Refining a minibinder against the ribonuclease VapC

The target is VapC from Pseudomonadota, a ribonuclease of the kind found in bacterial toxin–antitoxin systems. The site spans helical stretches around Ile27, Leu35 to Gln40 and Leu71 to Arg79, along with a loop carrying Pro42 and Met43 and a strand residue, Asp81.

Target sequence: MSAVATVPNLPTGRRYLLDTNIVSHVIRAKDASLLARVAQTPMGRIAISSVSLAELEYGWQRAGRPPGLRLRIDAFVQRVDVLVWNDDVARCHGEVRAAWEARGVSLADLDMMIAAHAVAMDCILVSRDQAFGHVPDRLVLEVW

The binder has 63 residues and three helices, and begins as: MKVTDEEIRRAYALFSFAFPGVVSEEAYVRSWREGLKSPEAEAIKRRRYEGLERIYRRARRSQ

This is the structural model for those sequences.
Amino acid sequence: MSAVATVPNLPTGRRYLLDTNIVSHVIRAKDASLLARVAQTPMGRIAISSVSLAELEYGWQRAGRPPGLRLRIDAFVQRVDVLVWNDDVARCHGEVRAAWEARGVSLADLDMMIAAHAVAMDCILVSRDQAFGHVPDRLVLEVW
Amino acid sequence: MKVTDEEIRRAYALFSFAFPGVVSEEAYVRSWREGLKSPEAEAIKRRRYEGLERIYRRARRSQ
């Protein structure tokens, strides 16, 4: 089932989609206030893209599969929605990426995919990366 | 199928094993209670609770 269909009775407010760097800070316990905010947010309001999960899994393998990090990734993933980067998201990505690049936006490929995911799913993107602030429209951004 | 208050408190203990000192039990329990409240949402919460127990058991066996 697509990410759109994984949360029946979707909240009336927008969900938060955390970018990969935010998730990494939470999992590595590098920011106590950020971690507390994520852990206190009501069930169903926090999501990550399957693209971000892919990056976390790669990072775990590259780090030599540390068991402590494995536990934290698994426990975190059980708490949040993992939204599938599906064909509807792909169509949105093509549209918004072309429009944004024509207006001079420069994002890394995976960041572009995550931004498009937030747009496709009507999520608030949560990030500290200033590059997302140059996106001219359709992307709703918050800094946590 | 609804996750009980006792199960939510156990979920806190399991979560805190992974992330010690992150959040108070009260705030964590509140996040479960204030989440989506439909039969479909309760099934999601049930799966998440069971997933946490599975992760915890696996981590302890690997030691």

All structures, and all verdicts on whether binding rises, falls or holds, come from computation rather than measurement. Each mutant is compared with the parent sequence, meaning the best design so far. Replacements are always in the binder.

The first mutant has tyrosine in place of Phe19, a loop residue lying against the target's Ile27, Leu35 and Arg72, and valine in place of Ile55, which meets target Asp74 and Gln78 from helix 3. Predicted binding is improved, and this becomes the parent sequence. Tyr19 keeps the ring's contacts and adds a hydrogen bond to the Arg72 backbone, while Val55 rests on Asp74 and Ala75. Either replacement could be responsible.

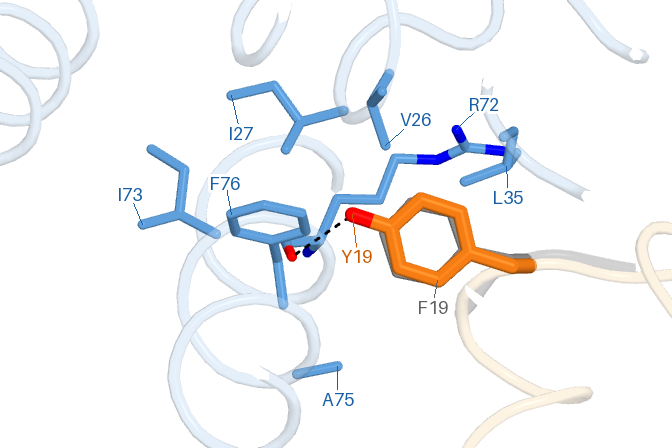
Tyrosine in place of Phe19 near target Ile27, Leu35 and Arg72, with the old side chain gray, the new one orange and target residues blue. These views use one predicted model apiece and draw its polar contacts as dashes; the text goes by what most predictions agree on, which may be fewer bonds.

The next mutant has glutamine in place of both Pro20 and Arg48, leucine in place of Trp32, and arginine in place of Val55. On the target, Pro20 grazes Arg72, Trp32 covers Met43, and Val55 meets Asp74 and Ala75. Arg48 touches Gln78, hydrogen-bonds to the backbone of Arg79 and Val80, and forms a salt bridge with Asp81. The combination is computed to be strongly unfavorable. No reliable pose emerges, so the loss cannot be traced to a particular replacement.

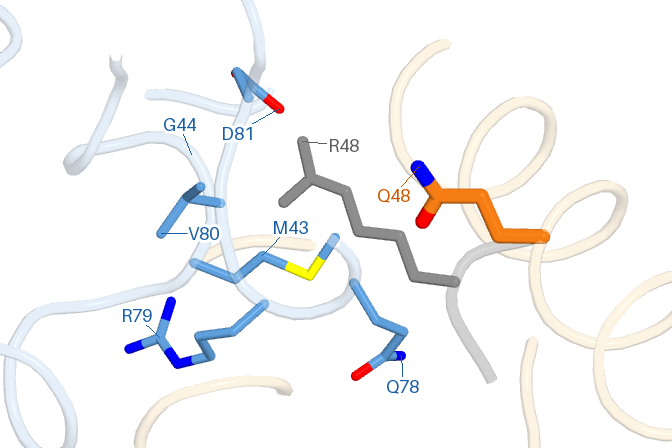
Glutamine in place of Arg48, with target Gln78, Arg79, Val80 and Asp81.

Position 48 is then changed alone, with lysine in place of Arg48, the helix 3 residue paired with target Asp81. This is computed to be favorable and is carried forward. The salt bridge is gone, but Lys48 lies against target Met43 and Gln78 and hydrogen-bonds to the backbone of Val77 and Val80. Binder Leu52 also gains contact with Gln78. Lysine's compact charged tip probably suits these backbone carbonyls better than arginine's broad, flat one.

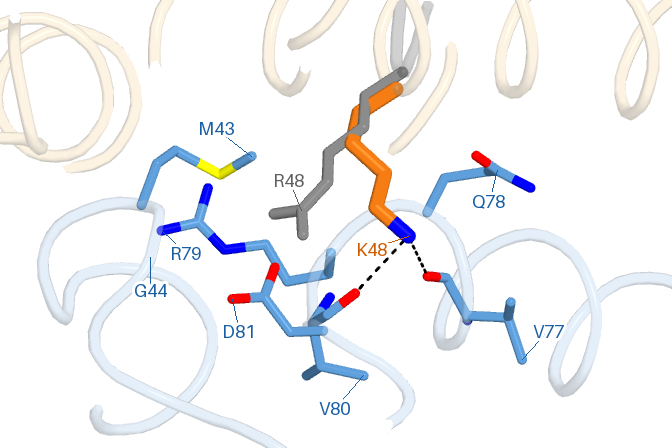
Lysine in place of Arg48, with target Met43, Val77, Gln78, Val80 and Asp81.

Another mutant has alanine in place of Ser31 and serine in place of Arg58, which only brushes target Asp74. Ser31, in helix 2, touches target Gln40, hydrogen-bonds to Arg79 and shares a backbone hydrogen bond with Met43. Predicted binding is reduced. Ala31 preserves the Gln40 and Met43 contacts but has no hydroxyl for Arg79, a plausible cause, although Ser58 also loses touch with the target.

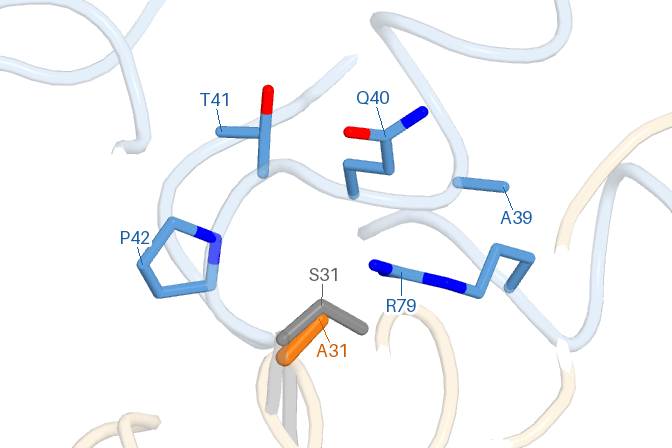
Alanine in place of Ser31, with target Gln40, Pro42 and Arg79.

Next comes phenylalanine in place of Tyr19, which contacts the target's Ile27, Leu35 and Arg72 and bonds to the Arg72 backbone. The replacement is computed to be unfavorable, so tyrosine stays. Phe19 reaches the same residues, and binder Phe15 picks up Leu35, but the hydrogen bond disappears. The hydroxyl thus appears useful in this parent sequence.

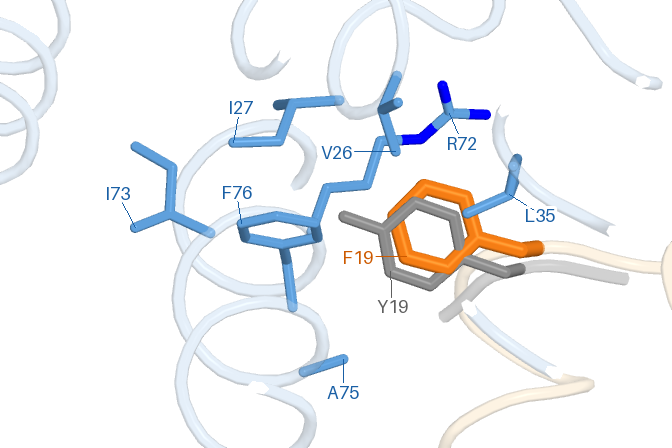
Phenylalanine in place of Tyr19, with target Ile27, Leu35 and Arg72.

Leucine in place of Phe17, which rests on target Leu71, is paired with isoleucine in place of Lys48, which lies along target Met43 and Gln78 and bonds to the nearby backbone. Predicted binding is greatly reduced. Leu17 hardly reaches Leu71, and Ile48 retains the packing but cannot donate side-chain hydrogen bonds. Both losses may matter, and nonpolar contact at position 48 seems a poor substitute for an amine.

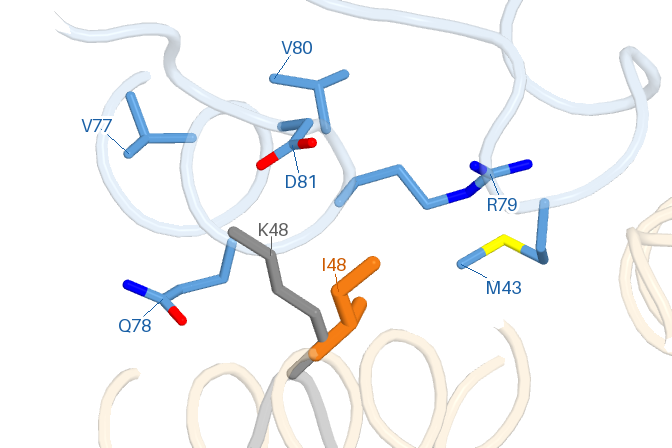
Isoleucine in place of Lys48, with target Met43, Val77, Gln78 and Val80.

The following mutant has glutamine in place of Ser31, the partner of target Gln40, Met43 and Arg79, and asparagine in place of Ser38, a loop residue without lasting target contact. The pair is computed to be highly unfavorable. Gln31 bonds to the Gln40 backbone and touches Pro42 but loses Arg79, while Asn38 skims target Asn9 and Leu10. Binder Lys45 gains a salt bridge with Asp81 and Ala18 meets Arg72, yet Lys48 leaves Met43 and Leu52 leaves Ala75. The longer side chain at 31 may unsettle the wider interface.

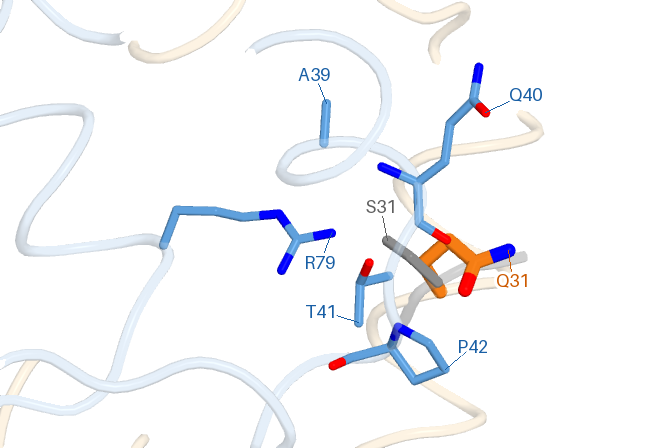
Glutamine in place of Ser31, with target Gln40, Pro42 and Arg79.

Glutamate in place of Asp5, which has no regular target partner, comes with leucine in place of Lys45, which just reaches target Met43 from helix 3. Predicted binding is improved, giving a new parent sequence. Glu5 remains off the interface, whereas Leu45 settles against Met43. Pairing a hydrophobic side chain with methionine is the likelier explanation, though neither replacement is tested alone.

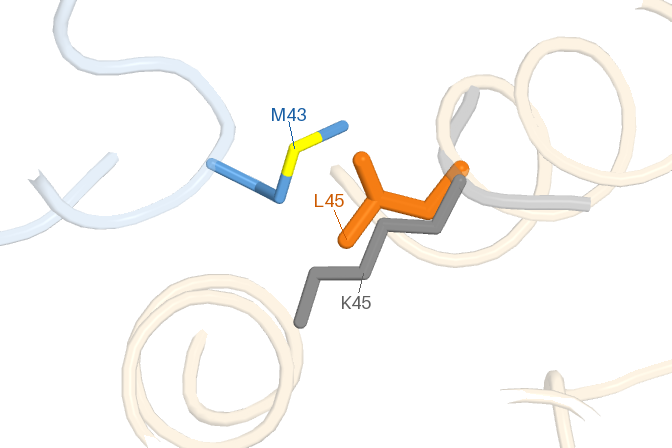
Leucine in place of Lys45, beside target Met43.

The next mutant has valine in place of Ala13, tyrosine in place of Leu14, phenylalanine in place of Tyr19 and glycine in place of Lys37. Of the old residues, only Tyr19 holds the target steadily, at Ile27, Leu35 and Arg72. The set is computed to be favorable, and all four are kept. Phe19 contacts Leu35 and Arg72 but gives up Ile27 and the hydrogen bond, and the others make no lasting contact. These contacts do not explain the gain. Since phenylalanine alone was unfavorable, the other replacements may compensate through the binder's own fold.

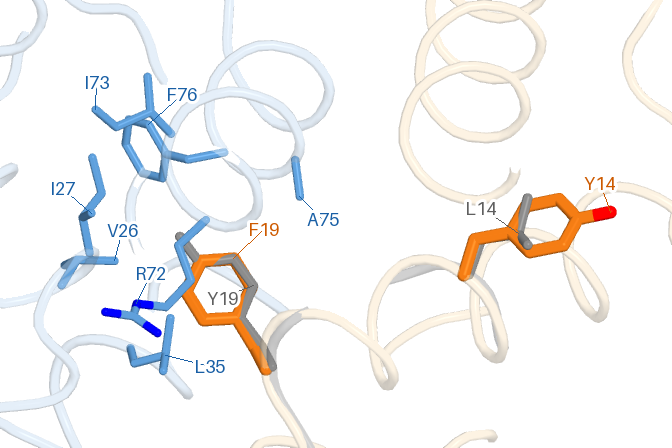
Phenylalanine in place of Tyr19 and tyrosine in place of Leu14, with target Ile27, Leu35 and Arg72.

Valine in place of Gly35, which lightly touches target Pro42 and Met43, is combined with leucine in place of Ala59, which sits on target Leu71. Predicted binding is sharply reduced. Val35 presses on Pro42 and Met43, and binder Tyr14 gains target Leu71, Asp74 and Ala75. However, Leu59 leaves the interface, and binder Leu52 and Val55 both lose Ala75. Extra bulk at either position may lever helix 3 out of place.

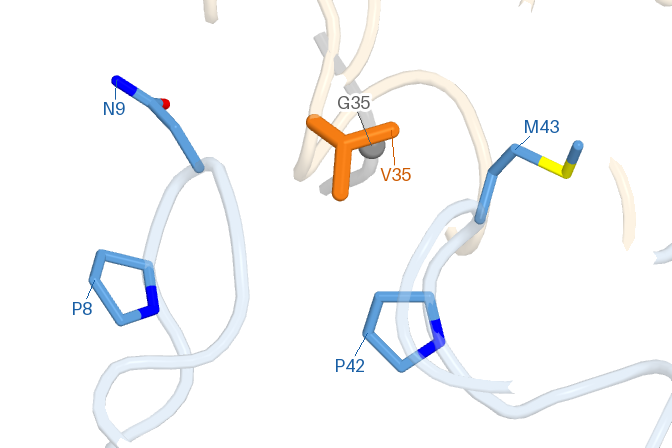
Valine in place of Gly35, with target Pro42 and Met43.

A further mutant has leucine in place of both Val22 and Ser31, arginine in place of Glu40, and methionine in place of Leu52. On the target, Val22 contacts Leu35 and Ala36, Ser31 holds Gln40, Met43 and Arg79, Glu40 grazes Ala3, and Leu52 covers Ala75 and Gln78. The result is computed to be very unfavorable. The model finds no dependable pose. Crowding at position 31 would fit the glutamine result, but remains only one candidate.

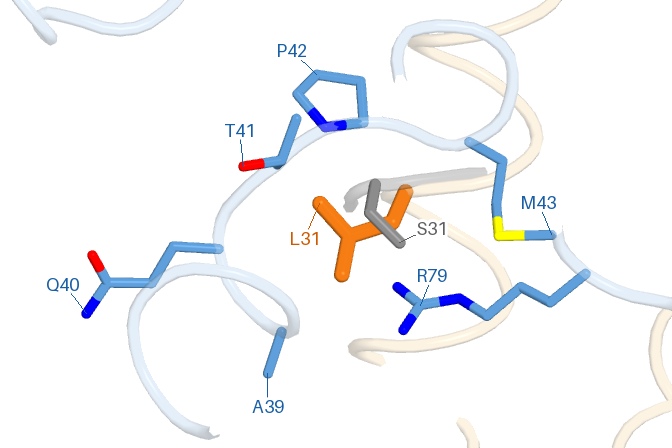
Leucine in place of Ser31, with target Gln40, Met43 and Arg79.

Isoleucine in place of Phe19, which lies on target Leu35 and Arg72, accompanies threonine in place of Leu52, which lies on target Ala75 and Gln78. Predicted binding is much reduced, and the binder cannot be placed with confidence. Both new side chains are smaller and branch close to the backbone, so they may fail to cover the surface that the ring and the leucine occupied.

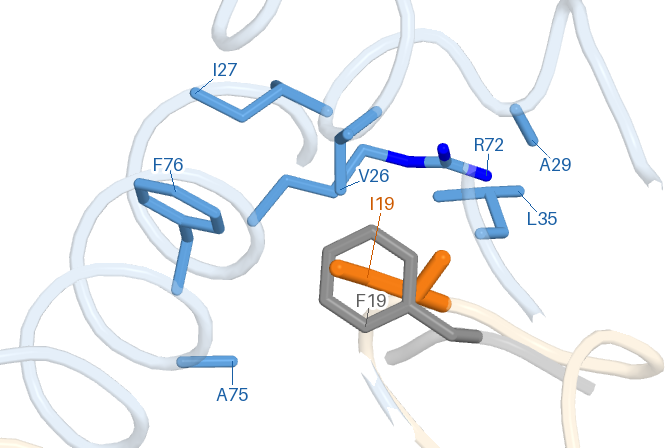
Isoleucine in place of Phe19, with target Ile27, Leu35 and Arg72.

Another combination has tryptophan in place of Phe17, arginine in place of both Ala27 and Glu40, and serine in place of Val55. The old residues respectively touch the target at Leu71, at Gln40, faintly at Ala3, and at Asp74 and Ala75. It is computed to be strongly unfavorable. The pose shifts, with Trp17 still on Leu71 and Arg27 bonding to Gln40, but Ser55 makes only glancing contact and Arg40 approaches target Arg15. Binder Tyr14 and Phe15 gain contacts, while Lys48 loses Met43 and Leu52 loses Ala75. Charge repulsion and looser helix 3 packing may both contribute.

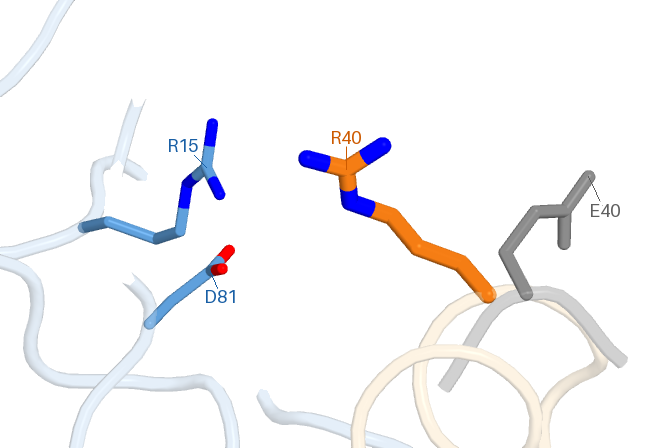
Arginine in place of Glu40, with target Arg15 and Asp81 and the old binder laid onto the new pose.

Tyrosine in place of Glu34, a helix 2 residue resting on target Pro42, is tried alone. Predicted binding is reduced. Tyr34 still touches Pro42, so the contacts leave the decline unexplained. Aromatic rings often stack well on proline, but no benefit appears here.

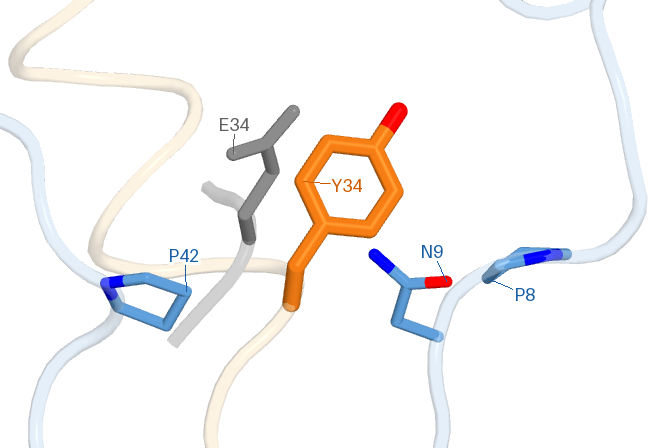
Tyrosine in place of Glu34, with target Pro8, Asn9 and Pro42.

The next mutant has leucine in place of Phe15, arginine in place of Ser31, aspartate in place of Gly35 and valine in place of Ile44. On the target, Phe15 covers Ala39 and Ser31 engages Gln40, Met43 and Arg79, while Gly35 skims Pro42 and Met43 and Ile44 skims Asp81. This is computed to be highly unfavorable, with no trustworthy pose. Arg31 could crowd and repel target Arg79, and Asp35 would put charge beside nonpolar residues, but neither effect is isolated.

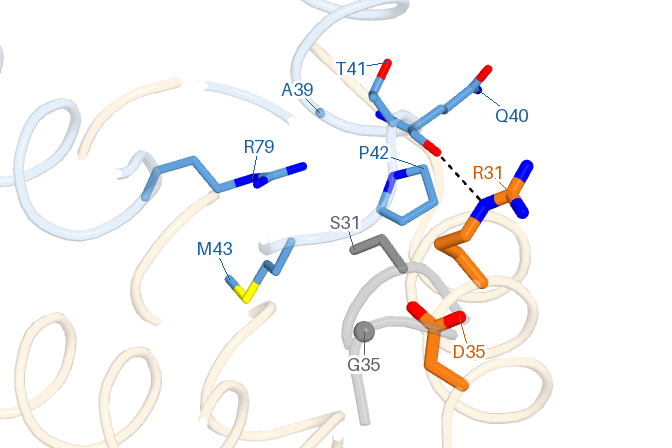
Arginine in place of Ser31 and aspartate in place of Gly35, with target Gln40, Pro42, Met43 and Arg79.

Lysine in place of Glu34, the neighbor of target Pro42, is joined by proline in place of Glu40, in marginal contact with target Ala3. Predicted binding is greatly reduced, and no convincing complex forms. Removing these negative charges may hurt near an arginine-rich target, or proline may distort helix 3.

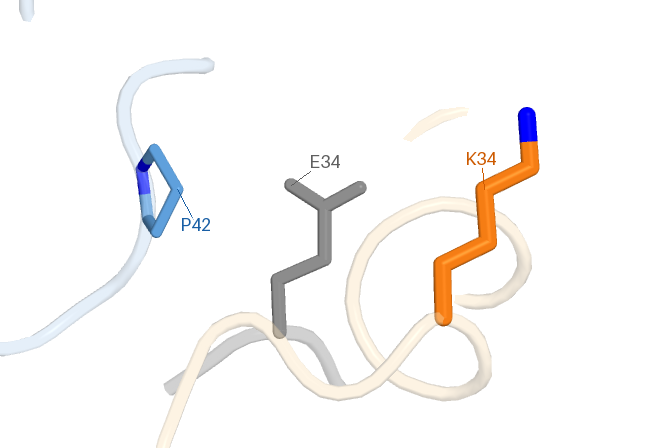
Lysine in place of Glu34 near target Pro42, with the mutant laid onto the parent sequence's pose.

The best design overall is the mutant that introduced Val13, Tyr14 and Gly37 and restored Phe19. It also inherits Glu5, Leu45, Lys48 and Val55. Its modelled interface is confident, and predicted binding is greatly improved over the start.

Final sequence: MKVTEEEIRRAYVYFSFAFPGVVSEEAYVRSWREGLGSPEAEAILRRKYEGLERVYRRARRSQ

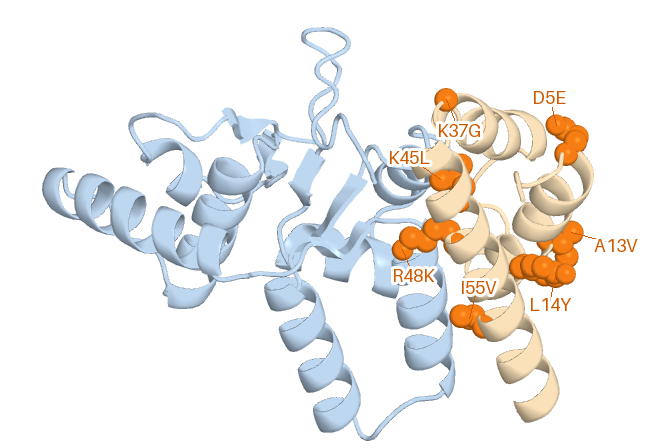
The final complex, with the target pale blue, the binder pale orange and side chains that differ from the start as orange spheres.

The predictions favor nonpolar coverage of the target's helices. Binder position 19 suits an aromatic ring against target Leu35 and Arg72, with the choice of tyrosine or phenylalanine to be judged in context. Phe15, Val22 and Val23 cover the target's Leu35 to Ala39 stretch, while Phe17, Ala18, Leu52, Val55 and Ala59 cover its Leu71 to Gln78 stretch. Around target Met43, the favored binder residues are Trp32 and Leu45, with a small hydroxyl-bearing Ser31 reaching Arg79 and Lys48 bonding to the backbone of Val77 and Val80.

The predictions argue against bulk at binder positions 31, 35 and 59, smaller side chains at 17, 19 and 52, an uncharged residue at 48, and giving up the glutamates at 34 and 40. Most of these warnings come from combined replacements and are therefore tentative. New contacts alone are a poor guide, since several mutants gain them while losing the hold of Leu52 on target Ala75, and each of those is computed to be strongly unfavorable.